# Nanobody variants against a MarR family regulator

The target is a MarR family transcriptional regulator from Bacillota, possibly a single domain of it: MATYTHCINFVLTIAQHEVFLTFSETLSKFGITPGQYGVLACLWESQGGITPKEIASALHVENSTISGVLDRMQKQGLVTRILNPENRRSIHVKATAKGMALKEPLLQEVEQLNQQVLQDLTAQEQVQLFNLLRRIKGVSIDTM

The starting nanobody, numbered sequentially along its chain: EVQLVESGGGLVQAGGSLRLSCVASGITISKRIMAWYRQPPGNERDWVATITVSGTYYADSVKGRFTVSRDNAKNTLYLQMNSLEPEDTATYYCWDVDSEIWGQGTLVTVSS

Predicted starting complex, target first:
Amino acid sequence: MATYTHCINFVLTIAQHEVFLTFSETLSKFGITPGQYGVLACLWESQGGITPKEIASALHVENSTISGVLDRMQKQGLVTRILNPENRRSIHVKATAKGMALKEPLLQEVEQLNQQVLQDLTAQEQVQLFNLLRRIKGVSIDTM
Amino acid sequence: EVQLVESGGGLVQAGGSLRLSCVASGITISKRIMAWYRQPPGNERDWVATITVSGTYYADSVKGRFTVSRDNAKNTLYLQMNSLEPEDTATYYCWDVDSEIWGQGTLVTVSS
């Protein structure tokens, strides 16, 4: 029976799981999870921190999920919560110096992980894959 | 008190080599994430290289020419710099990620 293997939701779930396992193994050497990498990536691009709600929106996860992730990251010294004087004292999250210092090594590891995960695809197929995924209804990923 | 002391800088001709040292005290570097940064005259500090327990990582501008390493017995971080060019002229700093301590820096000047 191959009906469920023709279902896009099932296929994407399998693919995401295998990618997640590969990323988790490598990122554990830095003491972080793929979810925590996602949070750091959001913070590296911000200039004064961003709200937990903005992080949840960018990563397409529930606010309650981000709250737990941020609690663990704060205990690890990777992030801190601050009042943002520019945003009328809202609570923002920013990367600590430790979280910032991980940026360049992690970007290089993720590049290598992308190559590892996609190694059985040609360069043309890799470009096509990302383009097609961006066209799925509801997917919002920067095209630059 | 944690201290990082860089040495080994100096004036060198383009194409030459230098080895920088960073001696640590007050911490044990063996399992720490350590990095080299450089600050060209009048510019911001730029990342050069990082060493972790499992690997080494380099900025594109130095990849293939520079090598970061450590000698745990001497509690010392090294940066071997080969094929130096004038654009490598900078003050070089070592940095410990966990304590957020910087060294005082060592000046490297590469003349053409």

All structures and outcomes here are computed predictions, not laboratory measurements.

## CDR2 and its surroundings

What does Y57->L do to the starting design, the initial parent? The nanobody's Y57, in CDR2, lies against target F30, P105, Q108 and E109 and hydrogen-bonds to E109.

Prediction: The variant is about level with the parent, which is retained. The nanobody adopts a different pose, with L57 against target E25. Leucine therefore cannot be said to take over the tyrosine's role, since the tie compares different arrangements.

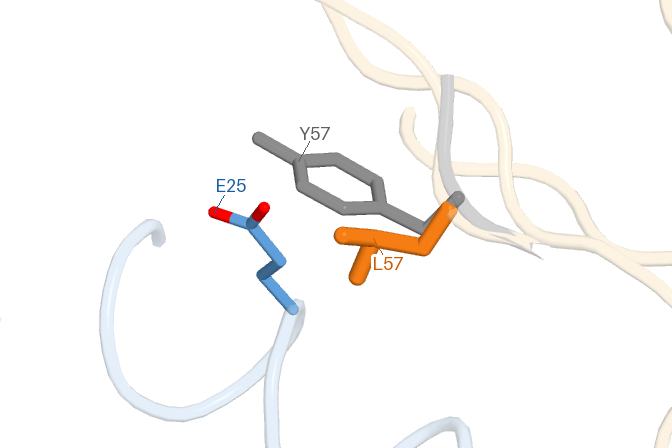
Y57->L near target E25, with the parent overlaid on the variant's pose; in close-ups the old side chain is gray, the new one orange and target residues blue. Each close-up shows one of several predicted models, with close polar atoms joined by dashes; the description keeps to bonds found in a majority of the models.

How does Y58->K fare? The nanobody's Y58, also in CDR2, makes a backbone hydrogen bond to target Q108.

Prediction: There is no appreciable change, and tyrosine stays. K58 makes the same bond. A main-chain interaction can survive a very different side chain, which probably explains the indifference.

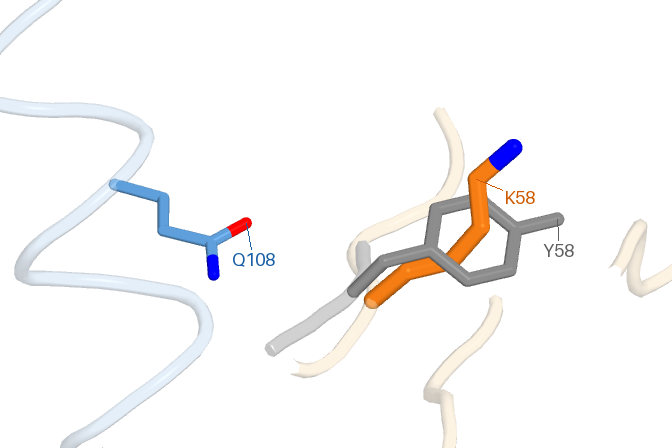
Y58->K beside target Q108.

What follows from T50->Y? The small CDR2 threonine rests against target P105.

Prediction: The modelled interface deteriorates, and the substitution is dropped. The variant cannot be placed reliably on the target, so there are no new contacts to interpret. An aromatic ring may need more room than the space beside P105 offers.

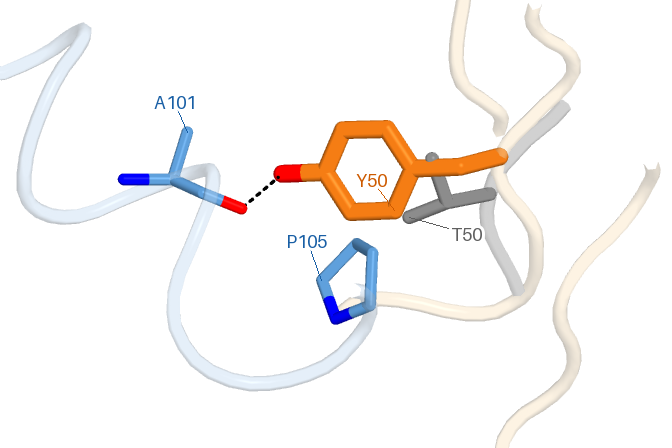
T50->Y with target A101 and P105.

And T50->I, at the same contact with target P105? Isoleucine shares threonine's branched shape but is larger and has no hydroxyl.

Prediction: It comes out behind the parent, again without a dependable pose, so T50 remains. Both replacements add bulk and remove threonine's hydroxyl from its place. A tight fit is a plausible explanation, although size and polarity cannot be separated here.

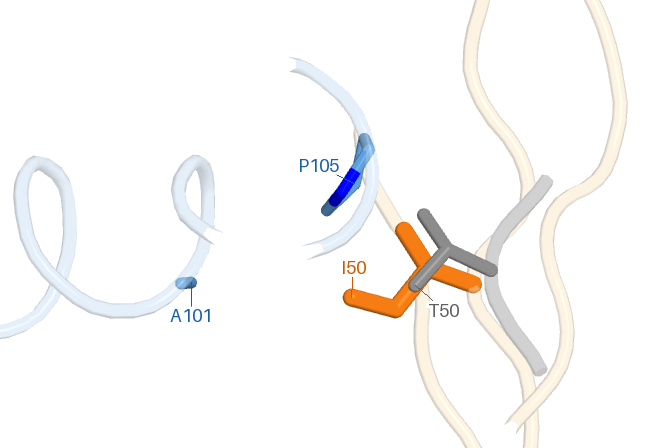
T50->I with target A101 and P105.

What happens with Y57->S, which removes the ring that meets target F30, P105, Q108 and E109, along with the hydrogen bond to E109?

Prediction: The result is roughly a tie, and the parent stands. As with leucine, the nanobody settles elsewhere, and S57 only grazes target E25. Tyrosine seems to help specify the original pose, even though an alternative pose does about as well at this stage.

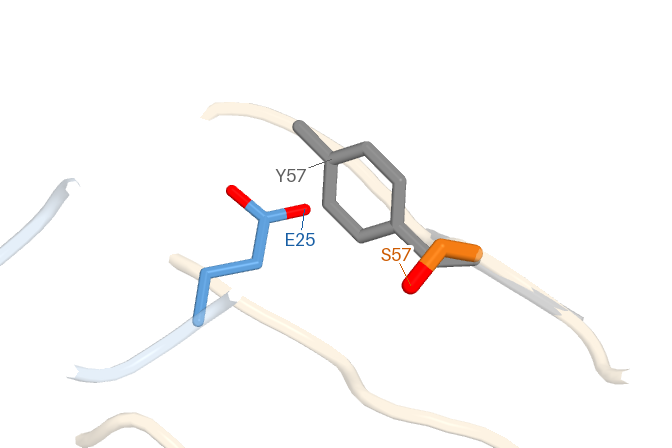
Y57->S near target E25, with the parent overlaid on the variant's pose.

How does Y57->W compare? It puts a larger aromatic group where tyrosine touches target F30, P105, Q108 and E109.

Prediction: The variant is less likely to bind, by the model, and is set aside. No trustworthy pose emerges. Tryptophan has a different outline and lacks the hydroxyl with which tyrosine can reach E109, so aromatic character alone appears insufficient.

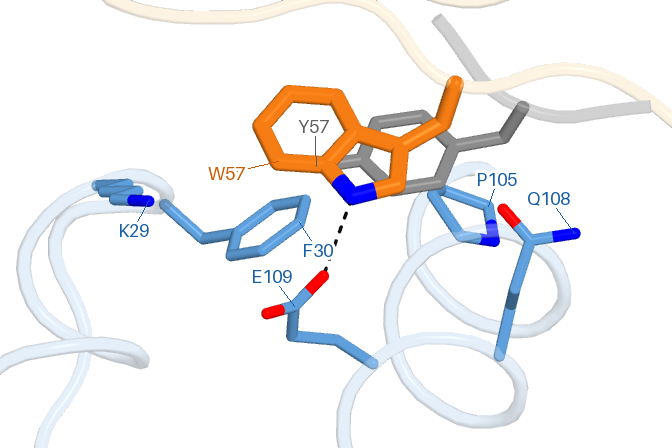
Y57->W among target K29, F30, P105, Q108 and E109.

What is the effect of V53->E, at a CDR2 valine that has no consistent contact with the target?

Prediction: This is a predicted gain, and the variant becomes the parent. E53 just brushes target K29. A negative charge near that lysine may be favorable, and glutamate generally suits an exposed position better than valine. No salt bridge appears, however, and so light a contact explains little.

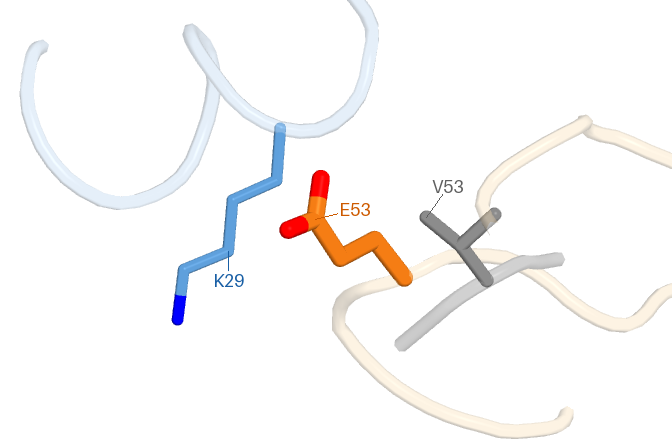
V53->E near target K29.

## CDR3 and the surface around target K98

What does W95->I change? In the current parent, this CDR3 tryptophan makes only glancing contact with target A101.

Prediction: The variant holds about even and is not carried forward. I95 has no persistent target contact, while the nanobody's E100 gains a hydrogen bond to the backbone of target K98. Either the tryptophan contributes little in this parent, or the new bond offsets its removal.

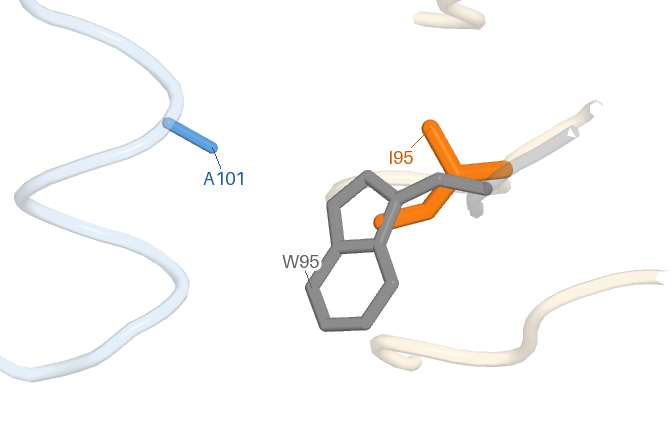
W95->I beside target A101.

How does V97->N turn out, exchanging a hydrophobic CDR3 side chain that leans on target K98 for a polar one?

Prediction: The modelled interface is essentially no better or worse, so valine stays for now. N97 also leans on K98. Lysine has both a hydrocarbon stem and a charged tip, which may let it accommodate either kind of neighbor.

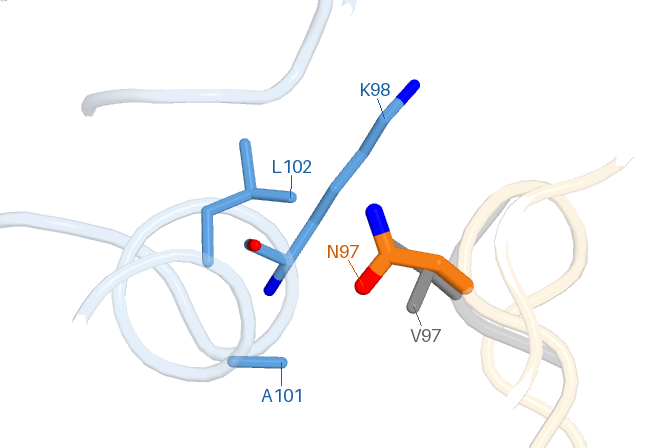
V97->N with target K98, A101 and L102.

## The patches around target F30 and K98

What comes of T52->I, where the nanobody's CDR2 threonine touches target F30?

Prediction: The modelled interface improves, and the new parent carries T52->I + V53->E. I52 contacts both K29 and F30. Elsewhere, the nanobody's V97 gains contact with target A101, while its S54 loses contact with K29. Isoleucine's larger nonpolar surface plausibly suits the phenylalanine ring and the lysine stem.

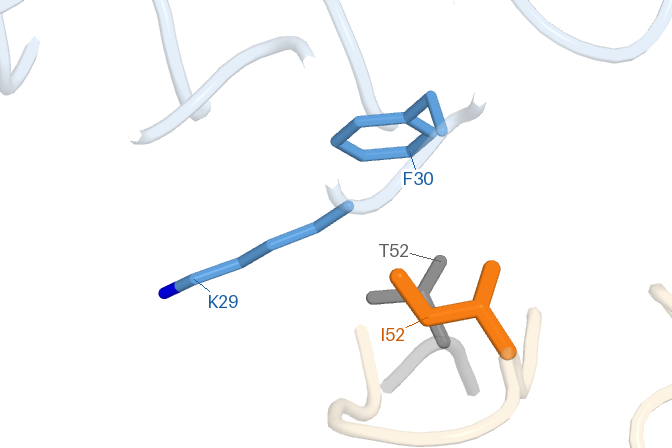
T52->I with target K29 and F30.

What about I52->F, placing an aromatic ring where isoleucine meets target K29 and F30?

Prediction: The variant falls behind, and I52 is kept. F52 still touches F30 and reaches L102 and P105, but leaves K29. The rigid ring may fit this patch less comfortably than a compact branched chain. Reaching additional target residues does not guarantee a better predicted interface.

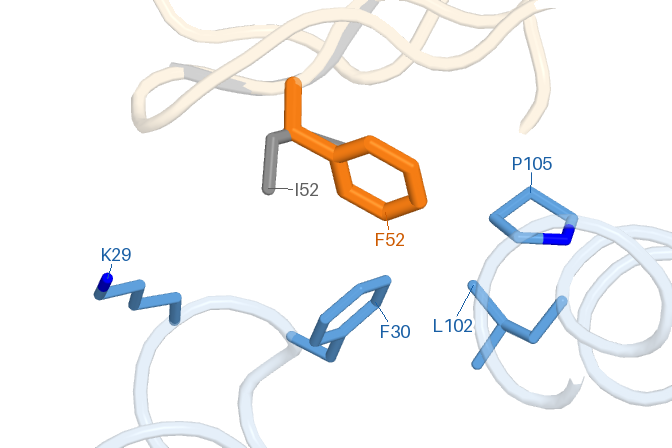
I52->F among target K29, F30, L102 and P105.

What does V97->N do in the parent containing I52, where the CDR3 valine touches both K98 and A101 of the target?

Prediction: It brings a large predicted gain and joins the parent. N97 keeps the K98 contact but not the one with A101, and the nanobody's E100 now rests against K98 too. These small shifts do not readily account for the size of the gain. The same substitution was neutral before T52->I, so its value appears to depend on position 52, perhaps through how the whole nanobody sits.

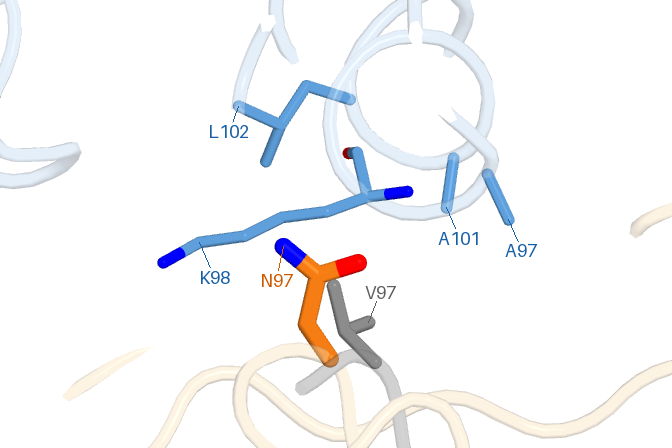
V97->N with target A97, K98, A101 and L102.

How does this parent respond to Y57->I? Its CDR2 tyrosine still contacts target F30, P105, Q108 and E109, with the hydrogen bond to E109.

Prediction: The variant comes out far behind, with no reliable placement, and is discarded. Isoleucine offers neither the flat ring nor the hydroxyl. Like the other replacements here, it fails to reproduce the parent's pose with confidence. Leucine and serine tied with an earlier parent, so their outcomes are not directly comparable.

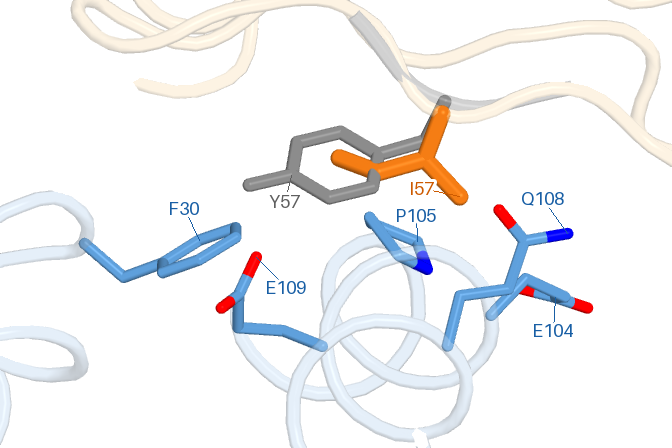
Y57->I with target F30, E104, P105, Q108 and E109, the variant overlaid on the parent's pose.

What results from N97->L, which puts a hydrophobic side chain of similar size at the CDR3 contact with target K98?

Prediction: The outcome is a predicted loss, so asparagine stays. L97 touches K98 and L102, but other nanobody residues give way. I33 in CDR1 loses target L102, W95 loses target A97, and E100 loses its hydrogen bond to the K98 backbone. Leucine may be making its own contact at its neighbors' expense. With I52 present, both hydrophobic residues tried at 97 trail asparagine.

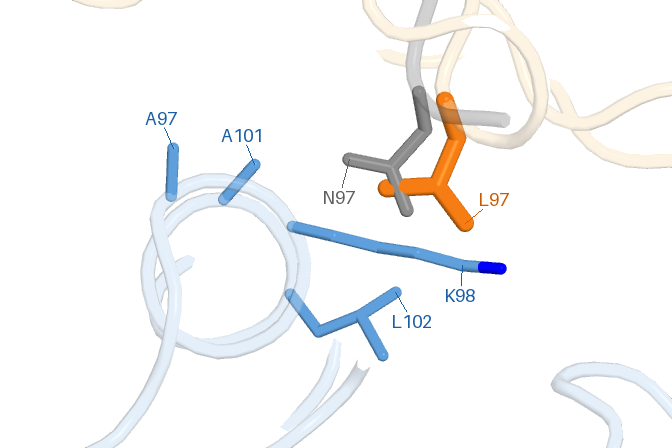
N97->L with target A97, K98, A101 and L102.

What does I52->S do, setting a small polar residue where CDR2 lies against target K29 and F30?

Prediction: The modelled interface deteriorates sharply, and the parent is unchanged. The nanobody shifts to another pose, where S52 touches and hydrogen-bonds to target E25. Serine probably offers too little nonpolar surface to hold the F30 patch. Together with threonine and phenylalanine, it points to a preference for a medium-sized hydrophobic side chain.

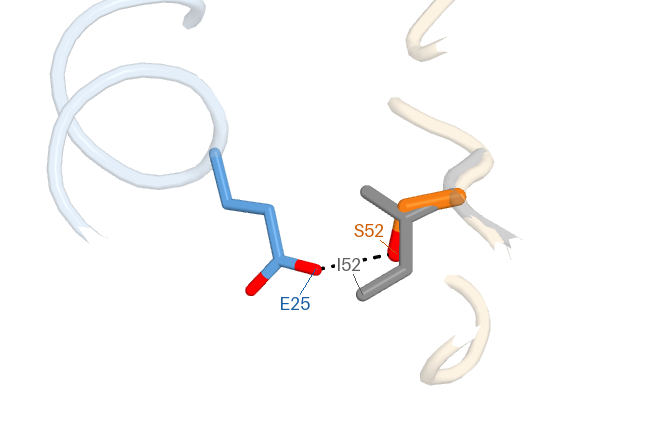
I52->S near target E25, with the parent overlaid on the variant's pose.

## The CDR2 backbone at target Q108

What is the effect of Y58->W, enlarging the nanobody residue whose backbone hydrogen-bonds to target Q108?

Prediction: Variant and parent are about equal, and Y58 is retained. W58 preserves the backbone bond, and its larger ring finds no new target partner, which likely explains why nothing is gained.

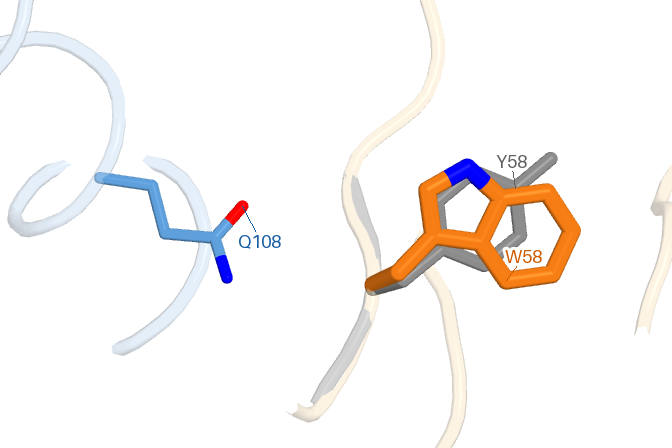
Y58->W beside target Q108.

And Y58->F, which takes the hydroxyl off that same partner of target Q108?

Prediction: The difference is negligible, so the parent stays. F58 makes the same backbone bond. With lysine, tryptophan and phenylalanine all tolerated, this position appears to contribute through its main chain.

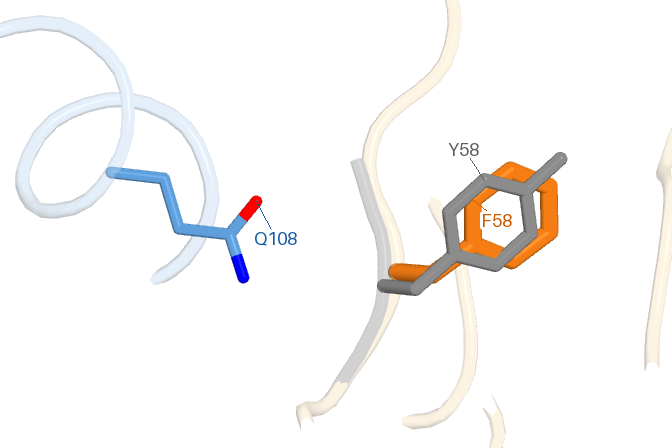
Y58->F beside target Q108.

## What the target wants from a binder

The best design overall carries T52->I + V53->E + V97->N. It comes out far ahead of the start in the prediction, and its interface is modelled with confidence.

Its sequence: EVQLVESGGGLVQAGGSLRLSCVASGITISKRIMAWYRQPPGNERDWVATIIESGTYYADSVKGRFTVSRDNAKNTLYLQMNSLEPEDTATYYCWDNDSEIWGQGTLVTVSS

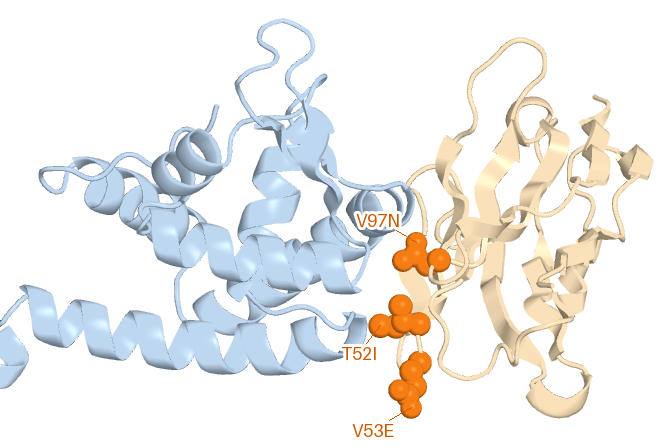
The final complex, with the target pale blue, the nanobody pale orange and side chains that differ from the start as orange spheres.

The predicted site is mostly helical, taking in target K29 and F30 and the stretch from A97 to E109. The predictions favor a medium-sized hydrophobic residue, isoleucine, at nanobody position 52 against K29 and F30. They favor tyrosine at 57, spanning F30, P105, Q108 and E109 and hydrogen-bonding to E109, and the small threonine at 50 against P105. Glutamate is preferred to valine at 53, although it has no steady contact in the final complex.

At target K98, the favored design presents polar and acidic residues. N97 rests against the lysine, D98 forms a salt bridge with it, and E100 hydrogen-bonds to its backbone. The advantage of N97 appears only once I52 is present.

The nanobody's I33 lies against target F30 and L102, and its framework W47 against E104, P105 and Q108. Neither these nor D98 and E100 were varied, so their importance is untested. Nanobody W95 contacts target A97 and A101, though it was replaceable in an earlier parent. Position 58 supplies a backbone bond to Q108 and accepts every side chain tried.

The predictions argue against added bulk at 50, serine or phenylalanine at 52, replacing the tyrosine at 57, and valine or leucine at 97 alongside I52.